Engineer: The target is an AcrR-family DNA-binding transcriptional regulator from Nocardiaceae: MTASARDRLIAGAIELLRTKGVAGTSVADLVAASGTARRSIYLNFPDGREELLEASSRAAGAVMSAQLRSALDVDDSAEALTEFVRVWADALEGSDYRAGCPIVAVALGGDQVPAGPSIAAEVFADWTGAIADRLVRGGVDEDTAASLATMIVASIEGATVMSIAQRSTEPLDRVTWHLRELVALHG

The starting binder is a nanobody, numbered sequentially rather than by an antibody scheme: EVQLLESGGGLVQPGGSLRLSCAASGFSISGATMSWVRQAPGKGPEWVSAISGFFDITDYADSVKGRFTISRDNSKNTLYLQMNSLRAEDTAVYYCAKGLLMYSDDFDYRGQGTLVTVSS

Co-folded model of the target and the binder:
């Protein structure tokens, strides 16, 4: 029931990644966001901030992959897509359009999180793989399914960025409209 | 516009239970980090509990651990605080709050509060 210091550090780091990116996740910010003492970072993550952000990226990826698979468990492919987008819309609204994707944040984190691009690549591959597998089960050929899966993920990520900038889910709504048509056309 | 409306407070005997509700509008509670804060007469505000928006991780002040449970019903856009084994020191106005971080005193929004009185 009670979160461990490690769990609190990971949760706080994810919220900072989502709102401030890698550059905005100083040790002082991590202490404040996690409700822990500074030394707790080094006790739980001996390599410090870098190790914490890597672990947090993997944890965020696992949660997001689980959410995706849950959304894909809907019989109708167009409705599965709508359910997946609703998760993103809820996250945008819940953060007052201040929180984006933590996976994109570490992909762009540069030298501060050297494993970030590799972690992001693994997570994106997991997402596109899950979506492609769902499309193949629905009768889409493998090459088309892979291509569509990439477009779906890229479109939702791009629309999330636009939604943050515009403080509106309109970009997600528009992208979802077209993606539903494409999925229905192939399935 | 974000609005938070607490309810469910009242007079209860020591050892009793109450369930507080916080009806949210203007945002989706499922994606939000939410907390309960209380203020006893003559005292400053005290953080009670929070649930994170991303992981649904919950945490509690030491004074309420094992007695209070935070939860939410996304279909009703409502946050709850189940309070069991109530004590006189739990007497306070209880507020729900919305913010980015679980442990922050800096809330974006807070409700008007609901009074809980624990007395014989």
């Amino acid at each position: 029931m009670t979160a461990s210091a490690r769990d609190r550090l990971i949760a706080g780091a994810i919220e900072l990644l989502r709102t401030k990116g890698v550059a905005g996740t100083s040790v002082a910010d991590l202490v404040a966001a996690s409700g822990t003492a500074r030394r707790s970072i080094y006790l739980n993550f001996p390599d410090g901030r870098e190790e914490l952000l890597e672990a947090s990226s993997r944890a965020a990826g696992a949660v997001m992959s689980a959410q995706l698979r849950s959304a894909l468990d809907v019989d109708d492919s167009a409705e599965a897509l709508t359910e997946f987008v609703r998760v993103w819309a809820d996250a945008l609204e819940g953060s007052d359009y201040r929180a984006g994707c933590p996976i994109v944040a570490v992909a762009l984190g540069g030298d501060q999180v050297p494993a970030g691009p590799s972690i992001a690549a693994e997570v994106f591959a997991d997402w596109t793989g899950a979506i492609a597998d769902r499309l193949v089960r629905g009768g889409v050929d493998e090459d088309t399914a892979a291509s569509l899966a990439t477009m779906i993920v890229a479109s939702i990520e791009g629309a999330t960025v636009m939604s943050i900038a515009q403080r509106s889910t309109e970009p997600l709504d528009r992208v979802t409209w077209h993606l539903r048509e494409l999925v229905a056309l192939h399935g | 516009e974000v609005q938070l409306l607490e309810s469910g407070g009242g007079l209860v005997q020591p050892g009793g239970s109450l369930r507080l509700s916080c009806a949210a509008s203007g945002f989706s509670i499922s994606g939000a980090t939410m907390s309960w804060v209380r203020q006893a007469p003559g005292k400053g505000p005290e953080w009670v509990s929070a649930i994170s928006g991303f992981f649904d991780i919950t945490d509690y002040a030491d004074s309420v651990k094992g007695r209070f449970t935070i939860s939410r019903d996304n279909s009703k856009n409502t946050l709850y605080l189940q309070m069991n084994s109530l004590r006189a020191e739990d007497t306070a106005v209880y507020y729900c709050a919305k913010g980015l971080l679980m442990y922050s005193d800096d809330f974006d929004y807070r409700g008007q509060g609901t009074l809980v009185t624990v007395s014989s």

Where do they meet?

Analyst: All structures and binding changes here are computed predictions, with no laboratory measurement behind them. The site is mostly helical. In the binder's CDR2, F54 and F55 cover a hydrophobic patch around target I14 and V63, while D59 forms a salt bridge with target R8. In CDR1, S28 and S30 hydrogen-bond to target D90. CDR3 lays L100 against target T19, S95 and R98, sets Y103 against target R8, S34 and G35, and pairs D108 with target R98.

Engineer: What does F55->L do in CDR2?

Analyst: Predicted affinity rises, and this variant becomes the incumbent, the design that the next step builds on. Phenylalanine touches target I10, I14, A59 and V63, while leucine keeps I14 and V63. The contacts alone don't explain the gain, but a smaller, flexible hydrophobe may fit more easily beside binder F54.

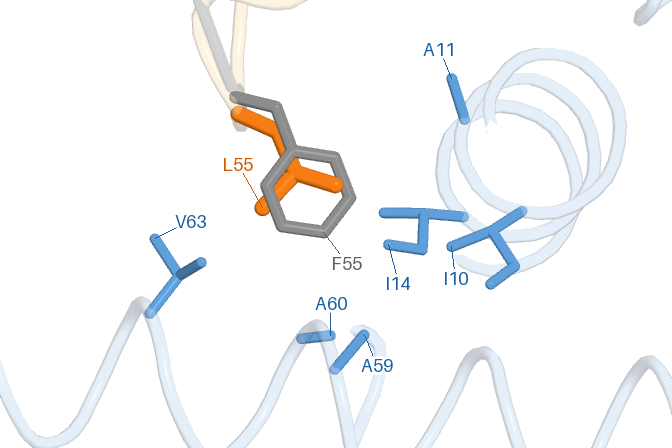
F55->L near target I10, I14 and V63, with the old side chain gray, the new one orange and target residues blue. Only one of the repeated predictions is pictured each time, with dashes for its possible hydrogen bonds; only those that persist from model to model count as bonds in the text.

Engineer: And Y103->F in CDR3?

Analyst: That is predicted to destabilize the complex, so tyrosine stays. Phenylalanine still meets target R8, S34 and G35 and adds A33, so lost packing is no explanation. Perhaps the hydroxyl suits these fairly polar surroundings.

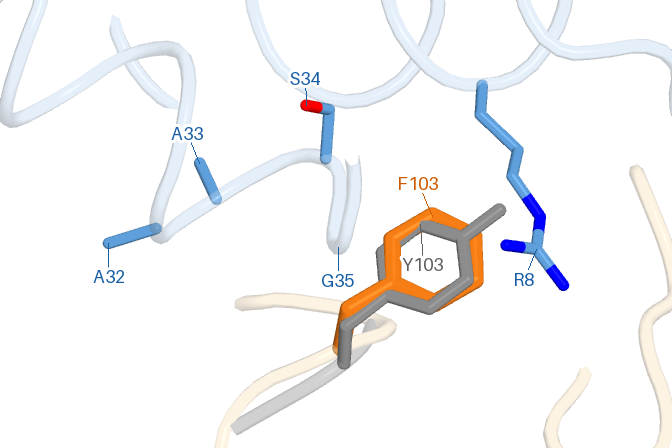
Y103->F beside target R8, A33, S34 and G35.

Engineer: What about F27->Y/L55->D, across CDR1 and CDR2?

Analyst: Predicted affinity falls sharply, and neither is kept. In the incumbent, F27 grazes target E93 and L55 rests on target I14 and V63; the variant cannot be placed reliably. A carboxylate on that hydrophobic patch is the likelier culprit, though this step doesn't separate the substitutions.

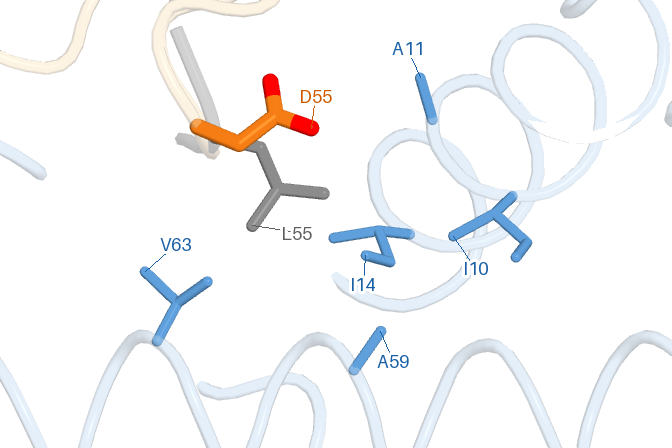
L55->D, overlaid on the incumbent's pose, near target I10, I14 and V63.

Engineer: How does S52->R fare in CDR2?

Analyst: It is predicted to destabilize the complex greatly and is dropped. Serine only brushes target E15, and with arginine no dependable binding arrangement emerges. A positive charge near glutamate looks attractive, but there is probably too little room for so long a side chain.

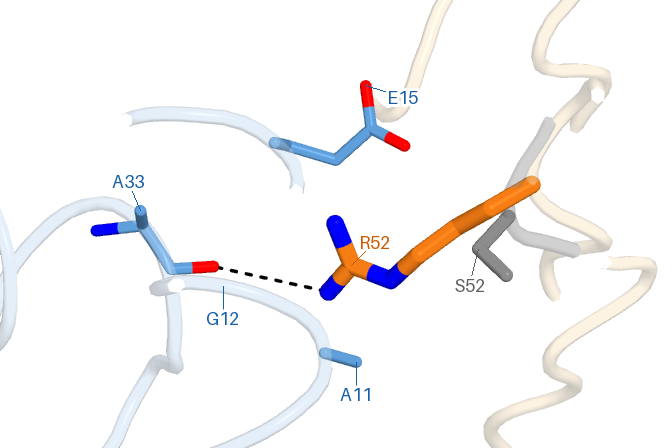
S52->R near target A11, G12, E15 and A33.

Engineer: What happens with G31->N in CDR1?

Analyst: There is a large fall in predicted affinity, so glycine remains. G31 lies lightly against target D90, A91, G94 and S95, whereas the variant's placement is uncertain. The loop may approach too closely to allow a side chain, or it may need glycine's backbone freedom.

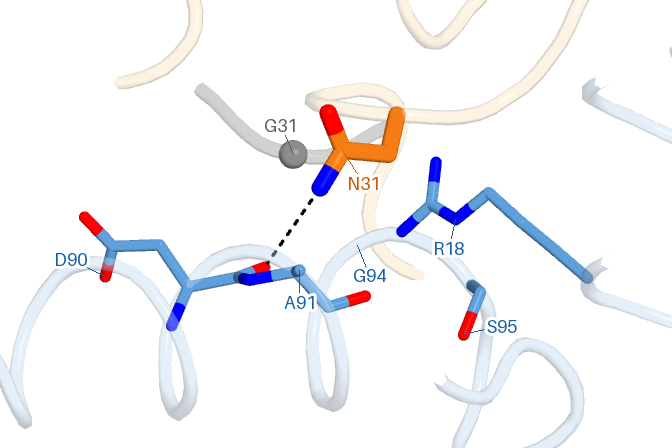
G31->N near target R18, D90, A91, G94 and S95.

Engineer: And F54->E in CDR2?

Analyst: Predicted affinity falls steeply, and the incumbent stands. F54 nestles among target I14, R18, A60 and M64, while the glutamate variant has no trustworthy pose. Any attraction to target R18 presumably cannot repay losing the ring and stripping water from a charge.

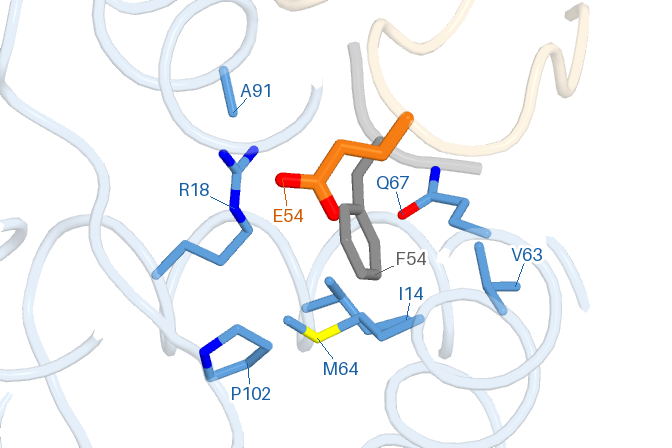
F54->E, overlaid on the incumbent's pose, among target I14, R18, V63 and M64.

Engineer: Back at binder position 52, what does S52->N do?

Analyst: It is predicted to stabilize the complex and joins L55 in the incumbent. Serine brushes target E15, and asparagine lightly reaches A11 as well. Nearby, binder L55 takes up contact with target A11 as I57 leaves it for target D7, and binder D59 meets target A3. A modest polar side chain seems to fit where arginine does not, and the gain may come from CDR2 resettling.

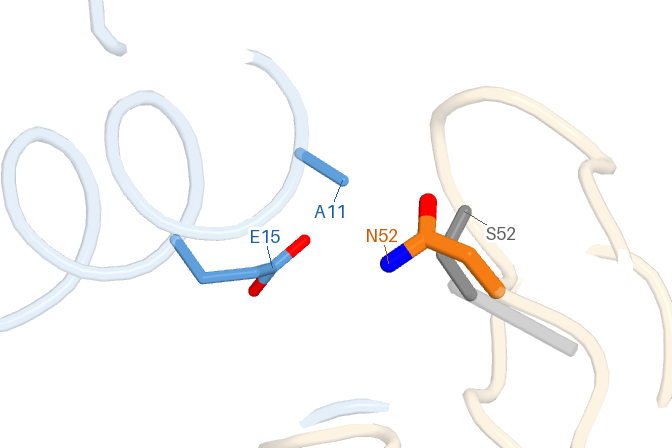
S52->N beside target A11 and E15.

Engineer: What about G31->E in CDR1?

Analyst: Severe destabilization is predicted, and it is discarded. Glycine's glancing contacts with target D90, A91 and G94 give way to a complex that cannot be modelled with confidence. Repulsion from target D90 could contribute, but neutral asparagine also fares badly, so space or backbone shape is the better common explanation.

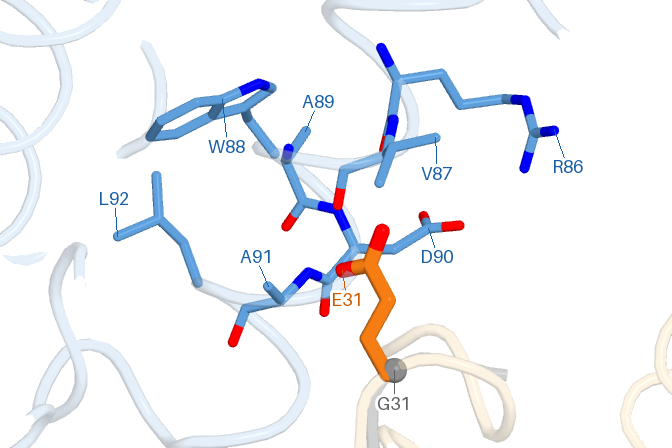
G31->E, overlaid on the incumbent's pose, near target V87, D90 and A91.

Engineer: How does I57->V/D59->R turn out in CDR2?

Analyst: Predicted affinity falls a long way, so both revert. I57 leans on target D7, while D59 touches target A3 and makes the salt bridge to target R8. The variant yields no reliable contacts to compare. Turning that attraction into repulsion is a plausible cause, although shortening I57 may also matter.

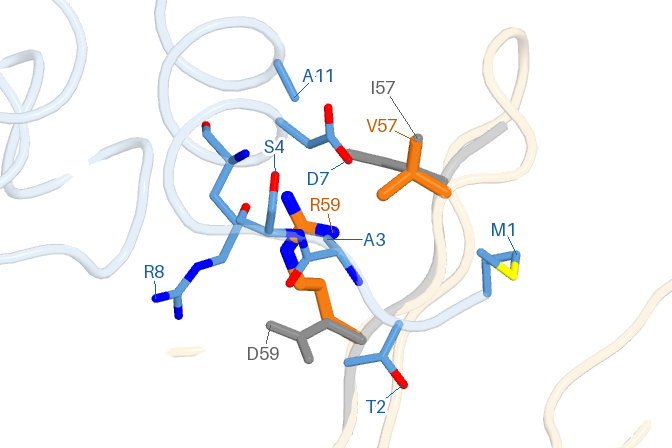
I57->V/D59->R, overlaid on the incumbent's pose, near target A3, D7 and R8.

Engineer: And T33->N/G99->S, in CDR1 and CDR3?

Analyst: Predicted affinity rises, and both are carried forward. Neither original residue has a persistent target contact. Binder N33 now just reaches target E15, S99 still makes no lasting contact, and binder D59 lets go of target A3. That explains little. The pair might improve loop shape, but neither can be credited alone.

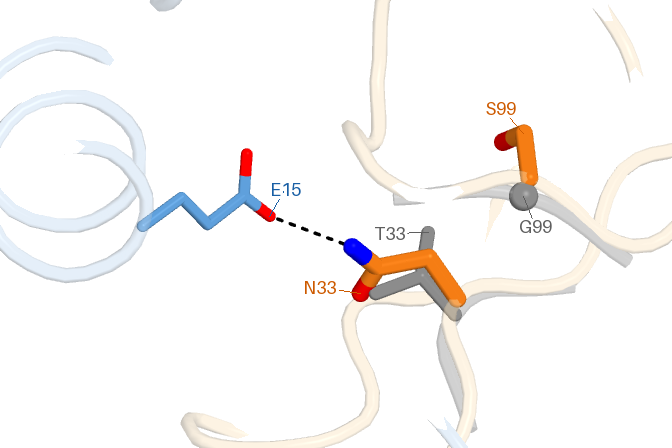
T33->N/G99->S shown with target E15.

Engineer: What does Y103->L do in CDR3?

Analyst: It is predicted to destabilize the complex, so tyrosine is retained. Tyrosine spans target R8, S34 and G35, whereas leucine holds only S34. Together with the phenylalanine result, this suggests that both the flat ring and its hydroxyl are useful.

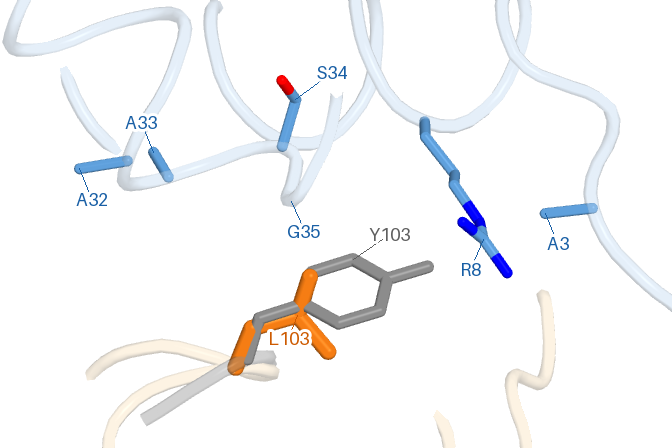
Y103->L near target R8, S34 and G35.

Engineer: And F107->Y, further along that loop?

Analyst: Predicted affinity is essentially unchanged, and the incumbent keeps phenylalanine. Neither ring engages the target consistently, which probably explains the indifference. Elsewhere, target A3 trades contact with binder I57 for binder D59.

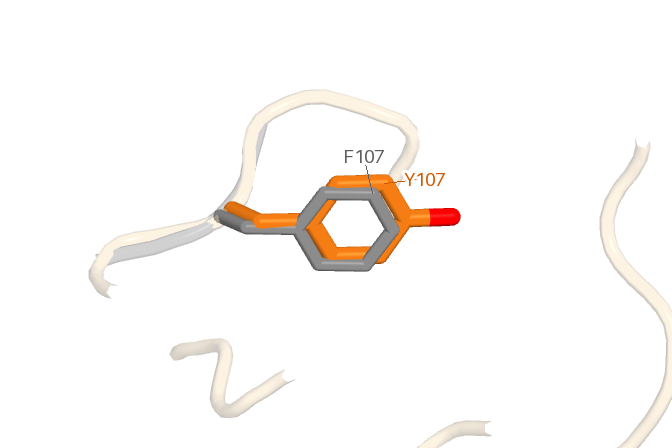
F107->Y, with no target residue close enough to be drawn.

Engineer: What comes of M102->K/Y103->L, both in CDR3?

Analyst: Predicted affinity falls heavily, and the pair is rejected. Binder position 102 has no stable target contact before or after, and L103 loses all of tyrosine's hold on target R8, S34 and G35. Binder D59 now presses against target R8, but binder K65 brings a like charge close to it. The loss exceeds that of Y103->L alone, suggesting that K102 adds harm in this combination, perhaps by shifting the pose.

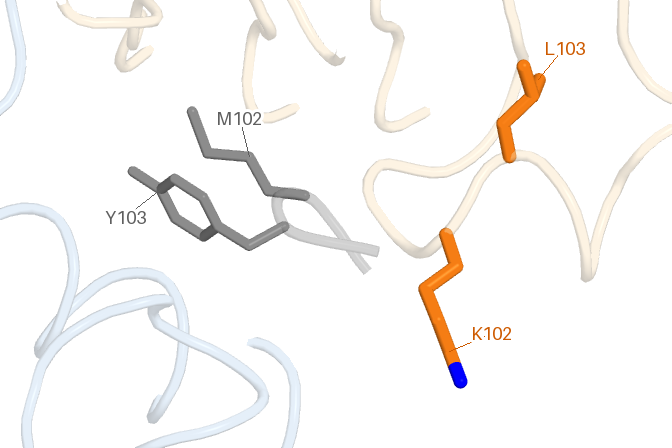
M102->K/Y103->L, with the old binder overlaid on the new pose and no target residue close enough to be drawn.

Engineer: How about L100->G in CDR3?

Analyst: Predicted affinity falls, so leucine stays. It fills the space against target T19, S95 and R98, while glycine merely skims target E15 and R98. Lost packing is the likely cost, possibly along with a floppier loop.

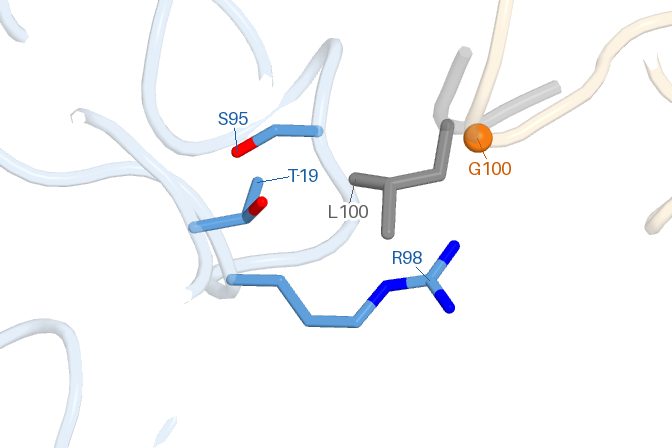
L100->G beside target T19, S95 and R98.

Engineer: And S28->T/M102->L, in CDR1 and CDR3?

Analyst: The pair is predicted to destabilize the complex and is not adopted. T28 still touches target D90 but exchanges serine's hydrogen bond there for one to target E93. Binder position 102 remains disengaged. Binder L55, I57 and K98 lose packing with target I10, D7 and G94 respectively, and binder K98 nears the like-charged target R98. The interface appears to shift, and either substitution could be responsible.

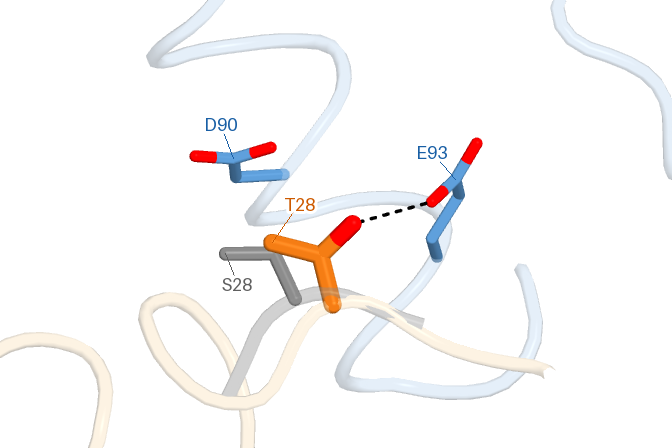
S28->T beside target D90 and E93.

Engineer: Which design comes out best overall?

Analyst: The one carrying T33->N/S52->N/F55->L/G99->S: EVQLLESGGGLVQPGGSLRLSCAASGFSISGANMSWVRQAPGKGPEWVSAINGFLDITDYADSVKGRFTISRDNSKNTLYLQMNSLRAEDTAVYYCAKSLLMYSDDFDYRGQGTLVTVSS

Its predicted affinity is far above that of the starting design, though confidence in the modelled interface is only moderate.

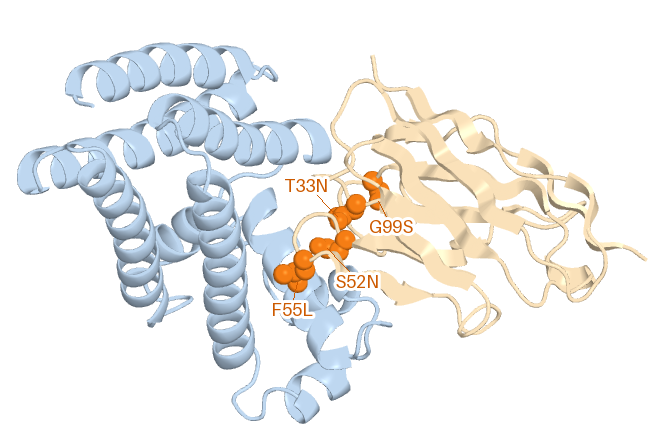
The final complex, with the target pale blue, the binder pale orange and the side chains from T33->N/S52->N/F55->L/G99->S as orange spheres.

Engineer: So what does this target want from a binder?

Analyst: The predictions favor hydrophobic CDR2 residues on the patch around target I14, with phenylalanine at binder position 54 and leucine at 55. They favor a compact polar residue at 52, where asparagine hydrogen-bonds to target E15 in the final model, and glycine at 31. In CDR3 they prefer L100 against target T19, S95 and R98, and tyrosine over phenylalanine or leucine at 103. Binder N33 and S99 are supported only as a pair.

The favored design also keeps salt bridges from binder D59 and D108 to target R8 and R98, and hydrogen bonds from binder S28 and S30 to target D90, though no step tests these individually. The predictions argue against acids on the hydrophobic patch, arginine at binder position 52, added bulk at 31, removing the side chain at 100 and, more tentatively, positive charge facing target R8.